TsaE, here from a Planctomycetota bacterium, is a protein that helps make the tRNA modification threonylcarbamoyladenosine. The site addressed on it comprised a loop rich in hydrophobic residues, the adjoining strands and a helical stretch bearing several glutamates.

Target sequence: MGMSPDQQLESPAHTAYCFSAEDLHDTARLGAALATVLPPGTTVALVGTLGAGKTNLVQAIATASGIPDGTVTSPTFVLCQPHEGTRTLYHLDAYRLKDEDEFLELGPEEYFESDGLTLIEWADRVEGCLPDQRVEIRIEVTGEQSRQFQIIPVGARYQSILGPLRQILEKAADLG

Starting design, a 67-residue minibinder with two helices: REEALLRRFARDLRLFLANGRRYLEEEGVLDGSASPEARAEAIAEFLEVFRRFLDSHADVIRRQLAR

Co-folded model of the target and the binder:
């Protein structure tokens, strides 16, 4: 599903980019493209149901950032797990948090203001604590192996990632 | 620098333990409602996740101190 009119500001072209993944190979392509276009210090908010593919996307970004396969997992009772690759990744999972106050006790601004890439699963549980300049990725299950990803820059700072992201992903598809 | 890395780890550990406690509560471990078999499985899962949590933080601290 694309943008909801009630939940998104209408602006000049490309307020979001929608990517259809038929399988995990396509998810890996998206992760590699994101690793390329996301600048230092970006916070990525991942939203989707259990099993939608949030962790698979984090794994794809991590692999593209030089973190060994198998390193990234998402047991729901680990709030923050740092990883060092070509850049620092902070993998957060808000599933078991009691409330937003507990998230604030973590001191999340330390991650948001760092040079690292912060990836937050179940980010809708802590929406009020997220930076107003971020990238939100909504994941919808569209079939047994297929997913729809909606990449939404929140605020003006990250609008410029959409063009390069589209170019990377659509050029690779043309070669198919 | 080293102290900032350890303070971050200590904070993450505190919240890991709080979330782990909630997991064990949900599995019926802490109030005794789980069967002995289910209790053992939940504890084993918690301990395996804890080992991985410690390994991940140790690796990052080691790598960041080497810079």
């Amino acid at each position: 599903m694309g943008m909801s009119p009630d939940q998104q500001l209408e602006s000049p072209a490309h307020t979001a980019y929608c990517f259809s993944a038929e399988d995990l190979h396509d998810t890996a392509r998206l992760g590699a493209a994101l690793a390329t276009v996301l600048p230092p210090g970006t916070t990525v908010a991942l939203v989707g149901t259990l099993g939608a593919g949030k962790t698979n996307l984090v794994q794809a970004i991590a692999t593209a950032s030089g973190i060994p396969d198998g390193t990234v997992t998402s047991p729901t009772f680990v709030l923050c797990q740092p990883h060092e690759g070509t850049r620092t990744l902070y993998h957060l999972d808000a599933y078991r948090l009691k409330d937003e106050d507990e998230f604030l006790e973590l001191g999340p601004e330390e991650y948001f203001e760092s040079d690292g890439l912060t990836l937050i699963e179940w980010a809708d549980r802590v929406e009020g604590c997220l930076p107003d300049q971020r990238v939100e990725i909504r994941i919808e299950v569209t079939g047994e192996q297929s997913r729809q990803f909606q990449i939404i820059p929140v605020g003006a700072r990250y609008q410029s990632i959409l063009g390069p992201l589209r170019q990377i992903l659509e050029k690779a598809a043309d070669l198919g | 620098r080293e102290e900032a890395l350890l303070r971050r780890f200590a904070r993450d550990l505190r919240l890991f333990l709080a979330n782990g406690r909630r997991y064990l509560e949900e599995e019926g471990v802490l109030d005794g409602s789980a069967s002995p078999e289910a209790r053992a499985e939940a504890i084993a899962e918690f301990l395996e996740v804890f080992r991985r949590f410690l390994d991940s933080h140790a690796d990052v601290i080691r790598r960041q101190l080497a810079r």

All structures and effects on binding described here were a prediction model's best guesses, and none was measured. Each candidate was made from the running best and compared with it.

The first candidate combined R8->I and H57->M. On the binder's first helix, R8 had formed a salt bridge with target E110, hydrogen-bonded to Y90 and rested against Y111. H57, on the second helix, had lain against target P82. The calculation strongly disfavored the pair, and the binder could no longer be placed reliably. Hydrophobic side chains cannot replace polar bonds, a plausible cause, though the blame could not be divided between the edits.

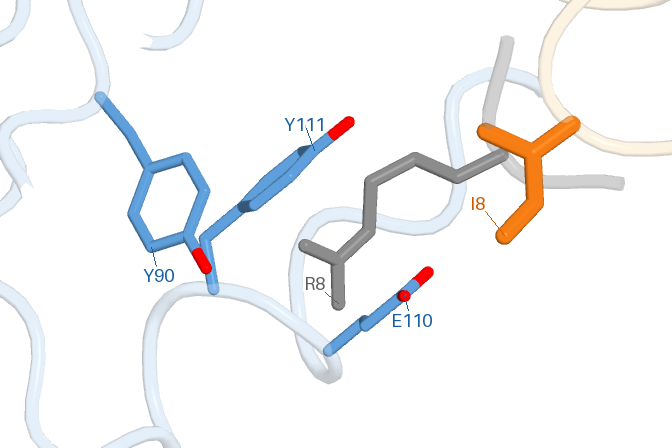
R8->I beside target Y90, E110 and Y111, with the old side chain gray, the new one orange and target residues blue. Only one of the repeated predictions is pictured each time, with dashes for its possible hydrogen bonds; only those that persist from model to model count as bonds in the text.

E26->Q changed a first-helix glutamate that had formed a salt bridge with target R96. By the model, this candidate was less likely to bind, and its position on the target was uncertain. Glutamine has nearly the shape of glutamate, so the missing charge was the probable reason.

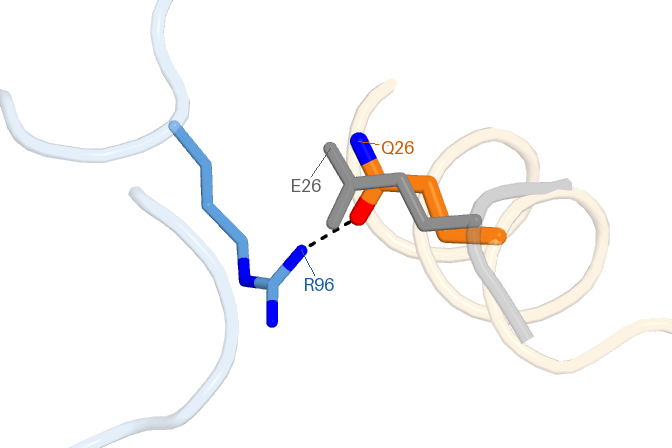
E26->Q with target R96.

A18->R put a long, positive side chain on the first helix, where alanine had only grazed target E102. The calculation favored it, and it became the running best. R18 lay along E102 and made a salt bridge with target E105, apparently reaching an acidic patch that alanine could not use. Elsewhere, binder N19 gained a hydrogen bond to the backbone of target F77 and binder R22 met target K98, while binder V49 left target P75.

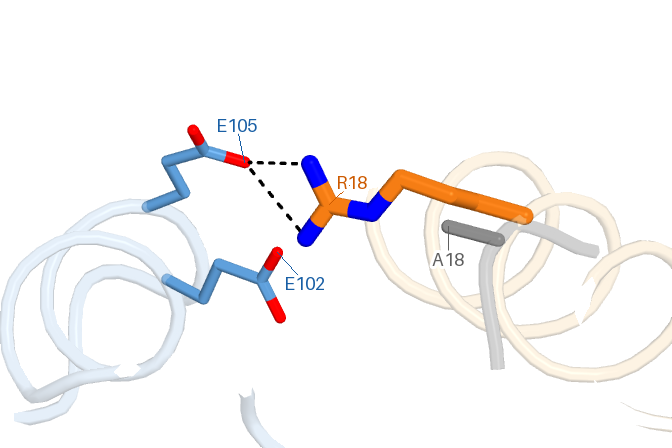
A18->R with target E102 and E105.

Next, H57->Q replaced the binder histidine that sat against target P82. The result was less likely to bind, by the model. Q57 still touched P82, but binder R22 lost target K98, and a backbone hydrogen bond between binder R52 and target Q81 disappeared. The flat histidine ring may have seated the second helix better than a flexible amide did.

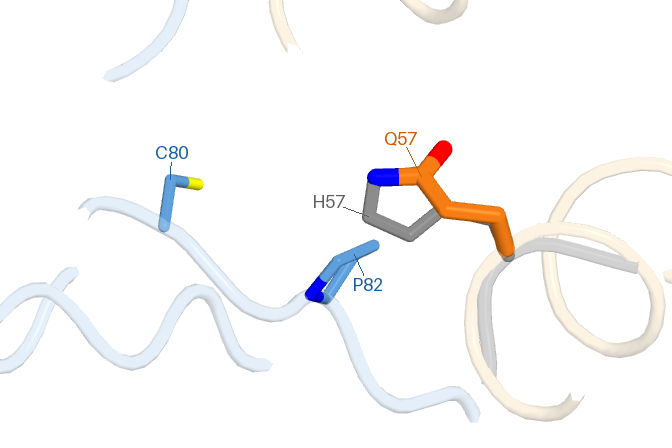
H57->Q with target C80 and P82.

The neighboring binder serine, changed by S56->D, had fitted against target Q81 and hydrogen-bonded to the backbone of P82. This edit was heavily disfavored by the calculation, which found no dependable arrangement of the complex. Aspartate is larger, charged and unable to donate a hydrogen bond as serine does, so it probably fitted poorly so near the target's backbone.

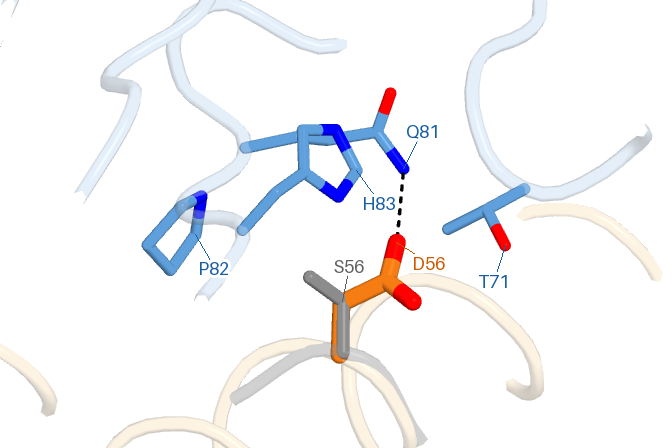
S56->D with target T71, Q81, P82 and H83.

Another candidate joined E26->Q, H57->Q and V60->W. Binder E26 had paired with target R96, H57 had touched target P82, and V60, on the second helix, had covered target P82, H83 and E84. The calculation disfavored the combination. Q26 kept a hydrogen bond to R96, Q57 only brushed P82, and W60 lay against P82 and T88. The binder also lost the links from D12 to target Y111, R22 to target K98 and R52 to target Q81. Both glutamine edits had already fared worse alone, so the tryptophan's own effect remained unknown.

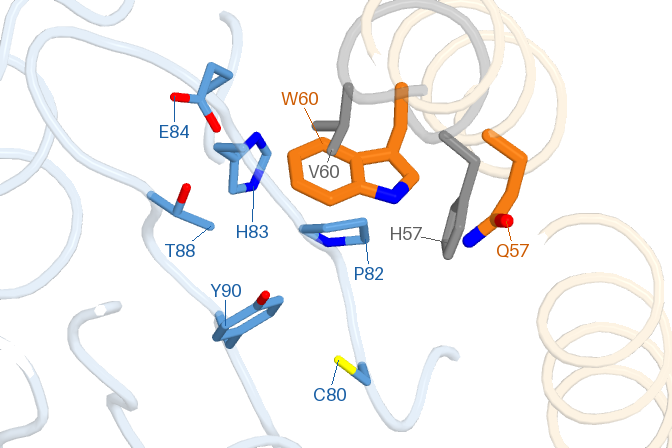
V60->W and H57->Q with target C80, P82, H83, E84, T88 and Y90.

R8->F and F16->V both altered the first helix, where R8 had engaged target Y90, E110 and Y111, and F16 had leaned on target F77 and V78. By the model, the candidate was far less likely to bind, and no trustworthy placement emerged. Both hydrophobic replacements of R8 had now coincided with a large setback, suggesting that its polar bonds mattered, although neither was tested alone.

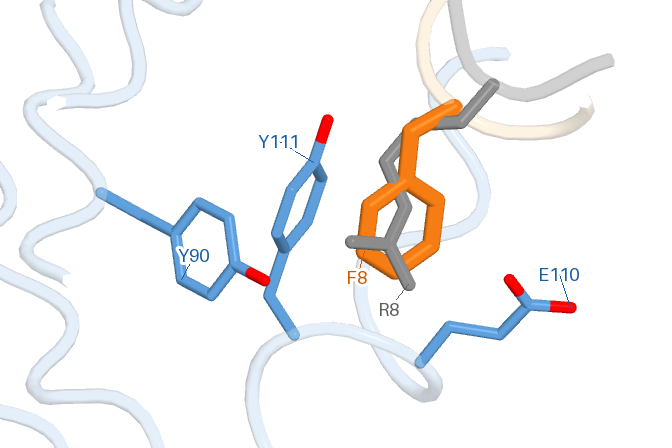
R8->F with target Y90, E110 and Y111.

S56->D and H57->Q were then tried together, at adjacent binder positions that had held target Q81 and P82. The calculation strongly disfavored them and left the binding geometry unresolved. This matched the single edits, with no sign that glutamine made the aspartate easier to accommodate.

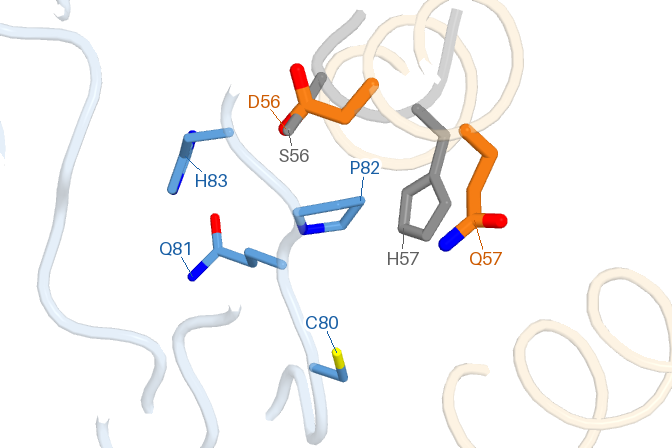
S56->D and H57->Q with target C80, Q81, P82 and H83.

F16->N and Y23->W changed two aromatic residues of the first helix. Both had touched target F77, and F16 had also touched V78. This candidate was more likely to bind, by the model, and both edits joined R18 in the running best. N16 stayed against V78, W23 spread across target T76, F77 and R96, and binder V49 gained contact with T76. The broad indole ring may have more than compensated for the lost phenylalanine, but neither edit was isolated.

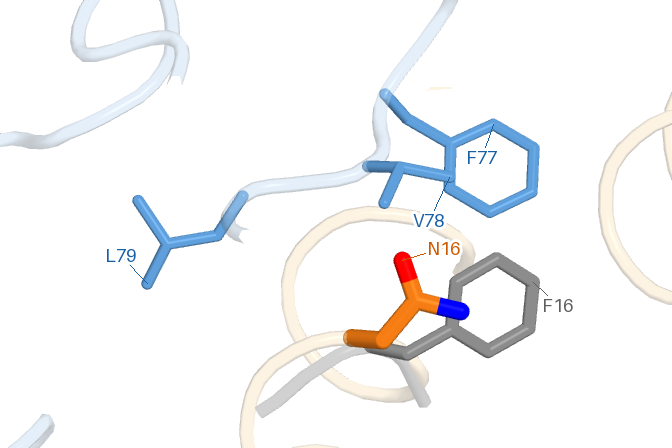
F16->N with target F77, V78 and L79.

The next candidate carried R22->K, S56->N and D59->E. On the first helix, R22 had made a salt bridge with target E102, a hydrogen bond to the R96 backbone and contact with K98. On the second, S56 had held target Q81 and P82, while D59 had just reached E84. The set was strongly disfavored by the calculation. K22 retained only the salt bridge, N56 made glancing contacts, and E59 had no lasting partner. Binder R52 also lost hydrogen bonds to target G70 and Q81. Lysine possibly lacked the spread of arginine's hydrogen-bond donors, and asparagine may have been too large.

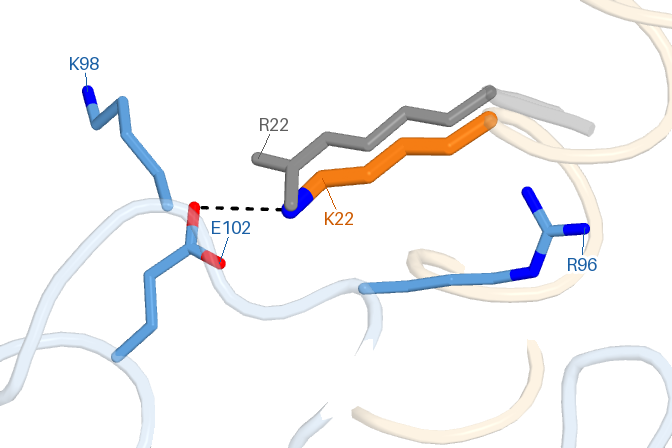
R22->K with target R96, K98 and E102.

D12->E lengthened a first-helix residue that had hydrogen-bonded to target Y111, while R18->A removed the arginine then bridging target E102 and E105. By the model, binding became much less likely. E12 kept the Y111 bond and touched target L106, but A18 had no stable contact. New packing appeared, including binder F50 against target F77, while contacts with target T76, Q81 and K98 were lost. Given the earlier result at position 18, losing the arginine probably contributed, though E12 may have too.

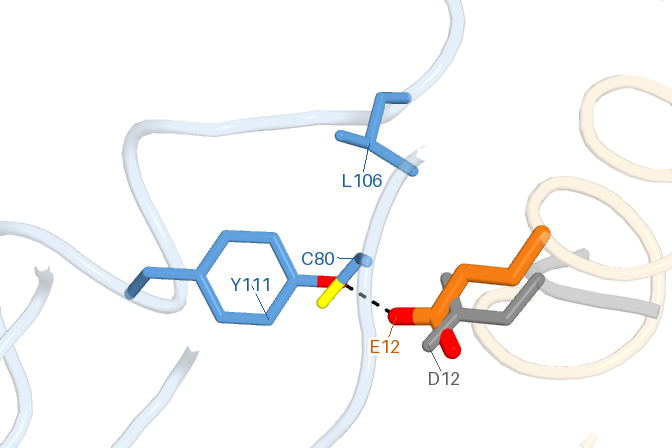
D12->E with target C80, L106 and Y111.

A4->R fell near the start of the first helix, where alanine had made no lasting contact with the target. The calculation was essentially indifferent, and the running best stayed as it was. R4 found no steady partner either, which presumably explained the lack of effect.

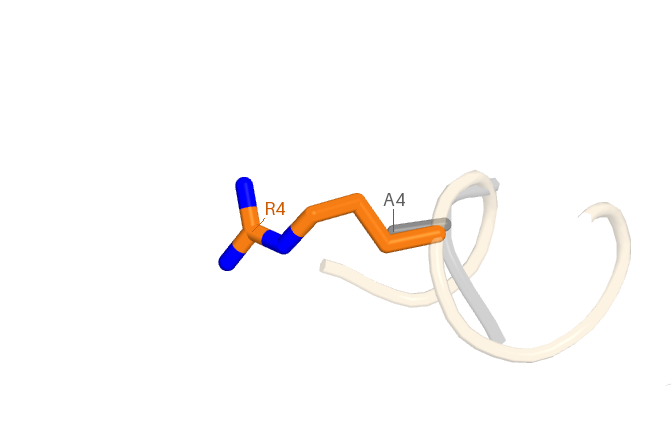
A4->R, with no target residue close enough to be drawn.

A4->R was also tried with D12->N and L30->I. Binder D12 had hydrogen-bonded to target Y111, whereas A4 and the binder's loop residue L30 had no regular partners. The calculation favored this candidate, and all three edits were carried forward. N12 kept the Y111 bond, R4 grazed target E110, and I30 still made no steady contact. Binder H57 gained a hydrogen bond to the backbone of target C80, and binder Q64 gained one to target Y90, although some packing on target V78, K98 and E102 was lost. Since A4->R alone had changed little, the gain probably involved the other edits. Removing a negative charge near the target's acidic helix was one possible, untested explanation.

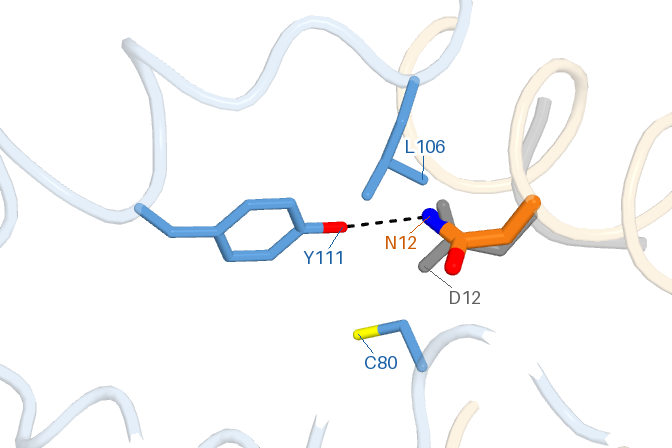
D12->N with target C80, L106 and Y111.

On the second helix, E45->Q altered a residue that had skimmed target T76, and S56->V replaced the serine that was by then hydrogen-bonded to target Q81 and nestled against Q81 and P82. The pair was less likely to bind, by the model. Q45 remained marginal, and V56 kept the packing without the hydrogen bond. Binder N16 regained target V78, but binder R52 lost its backbone bond with Q81. The missing hydroxyl seemed the likelier cause, in line with the other replacements of S56.

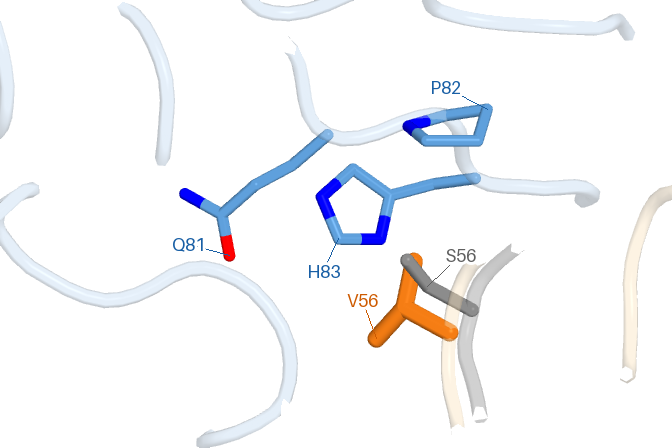
S56->V with target Q81, P82 and H83.

R11->G, L15->Y and R22->L all lay along the first helix. R11 had bonded to target E110 and the L106 backbone, L15 had sat among target L79, E105 and L106, and R22 had bonded to target E102 and the R96 backbone. The calculation disfavored this candidate by a wide margin and could not settle on a placement. Lost salt bridges, a helix loosened by glycine and crowding by tyrosine were all plausible causes that could not be separated.

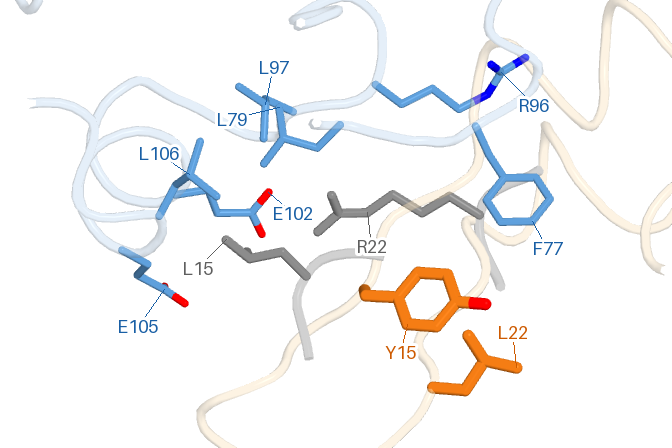
L15->Y and R22->L, laid onto the earlier design's pose, with target F77, L79, R96, L97, E102, E105 and L106.

The best design overall carried A4->R, D12->N, F16->N, A18->R, Y23->W and L30->I. By the model, it was far more likely to bind than the start, and its interface was predicted with confidence.

Final sequence: REERLLRRFARNLRLNLRNGRRWLEEEGVIDGSASPEARAEAIAEFLEVFRRFLDSHADVIRRQLAR

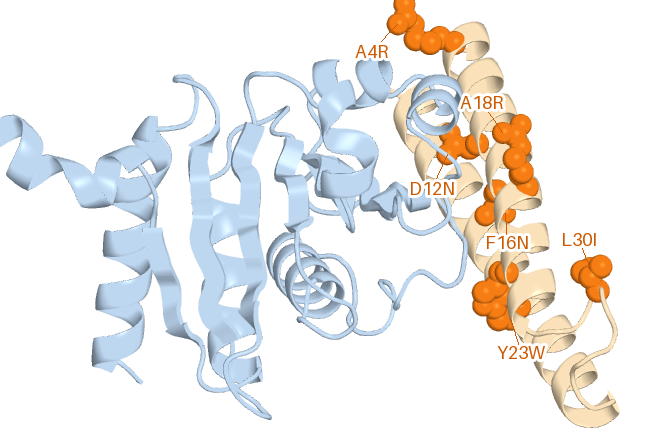
The whole final complex, with the target pale blue, the binder pale orange and side chains that differ from the start as orange spheres.

The predictions favored a first helix that presented arginines to the target's acidic stretch: R18 and R22 toward target E102, R18 also toward E105, and R8 and R11 near target E110 and Y111. Of these, only R18 was tested alone. They also favored a negative charge at binder position 26, opposite target R96. The hydrophobic center paired binder L15 with target L79 and L106, and binder W23, F46 and V49 with target F77. Asparagines were accommodated at binder positions 12 and 16, though only within combined edits. Against the target strand from C80 to P82, the preference was for a small hydroxyl at binder position 56 and histidine at 57. The calculation argued against neutralizing E26, replacing S56 with anything larger or charged, and exchanging H57 for glutamine, as well as against combinations that removed the first helix's interface arginines.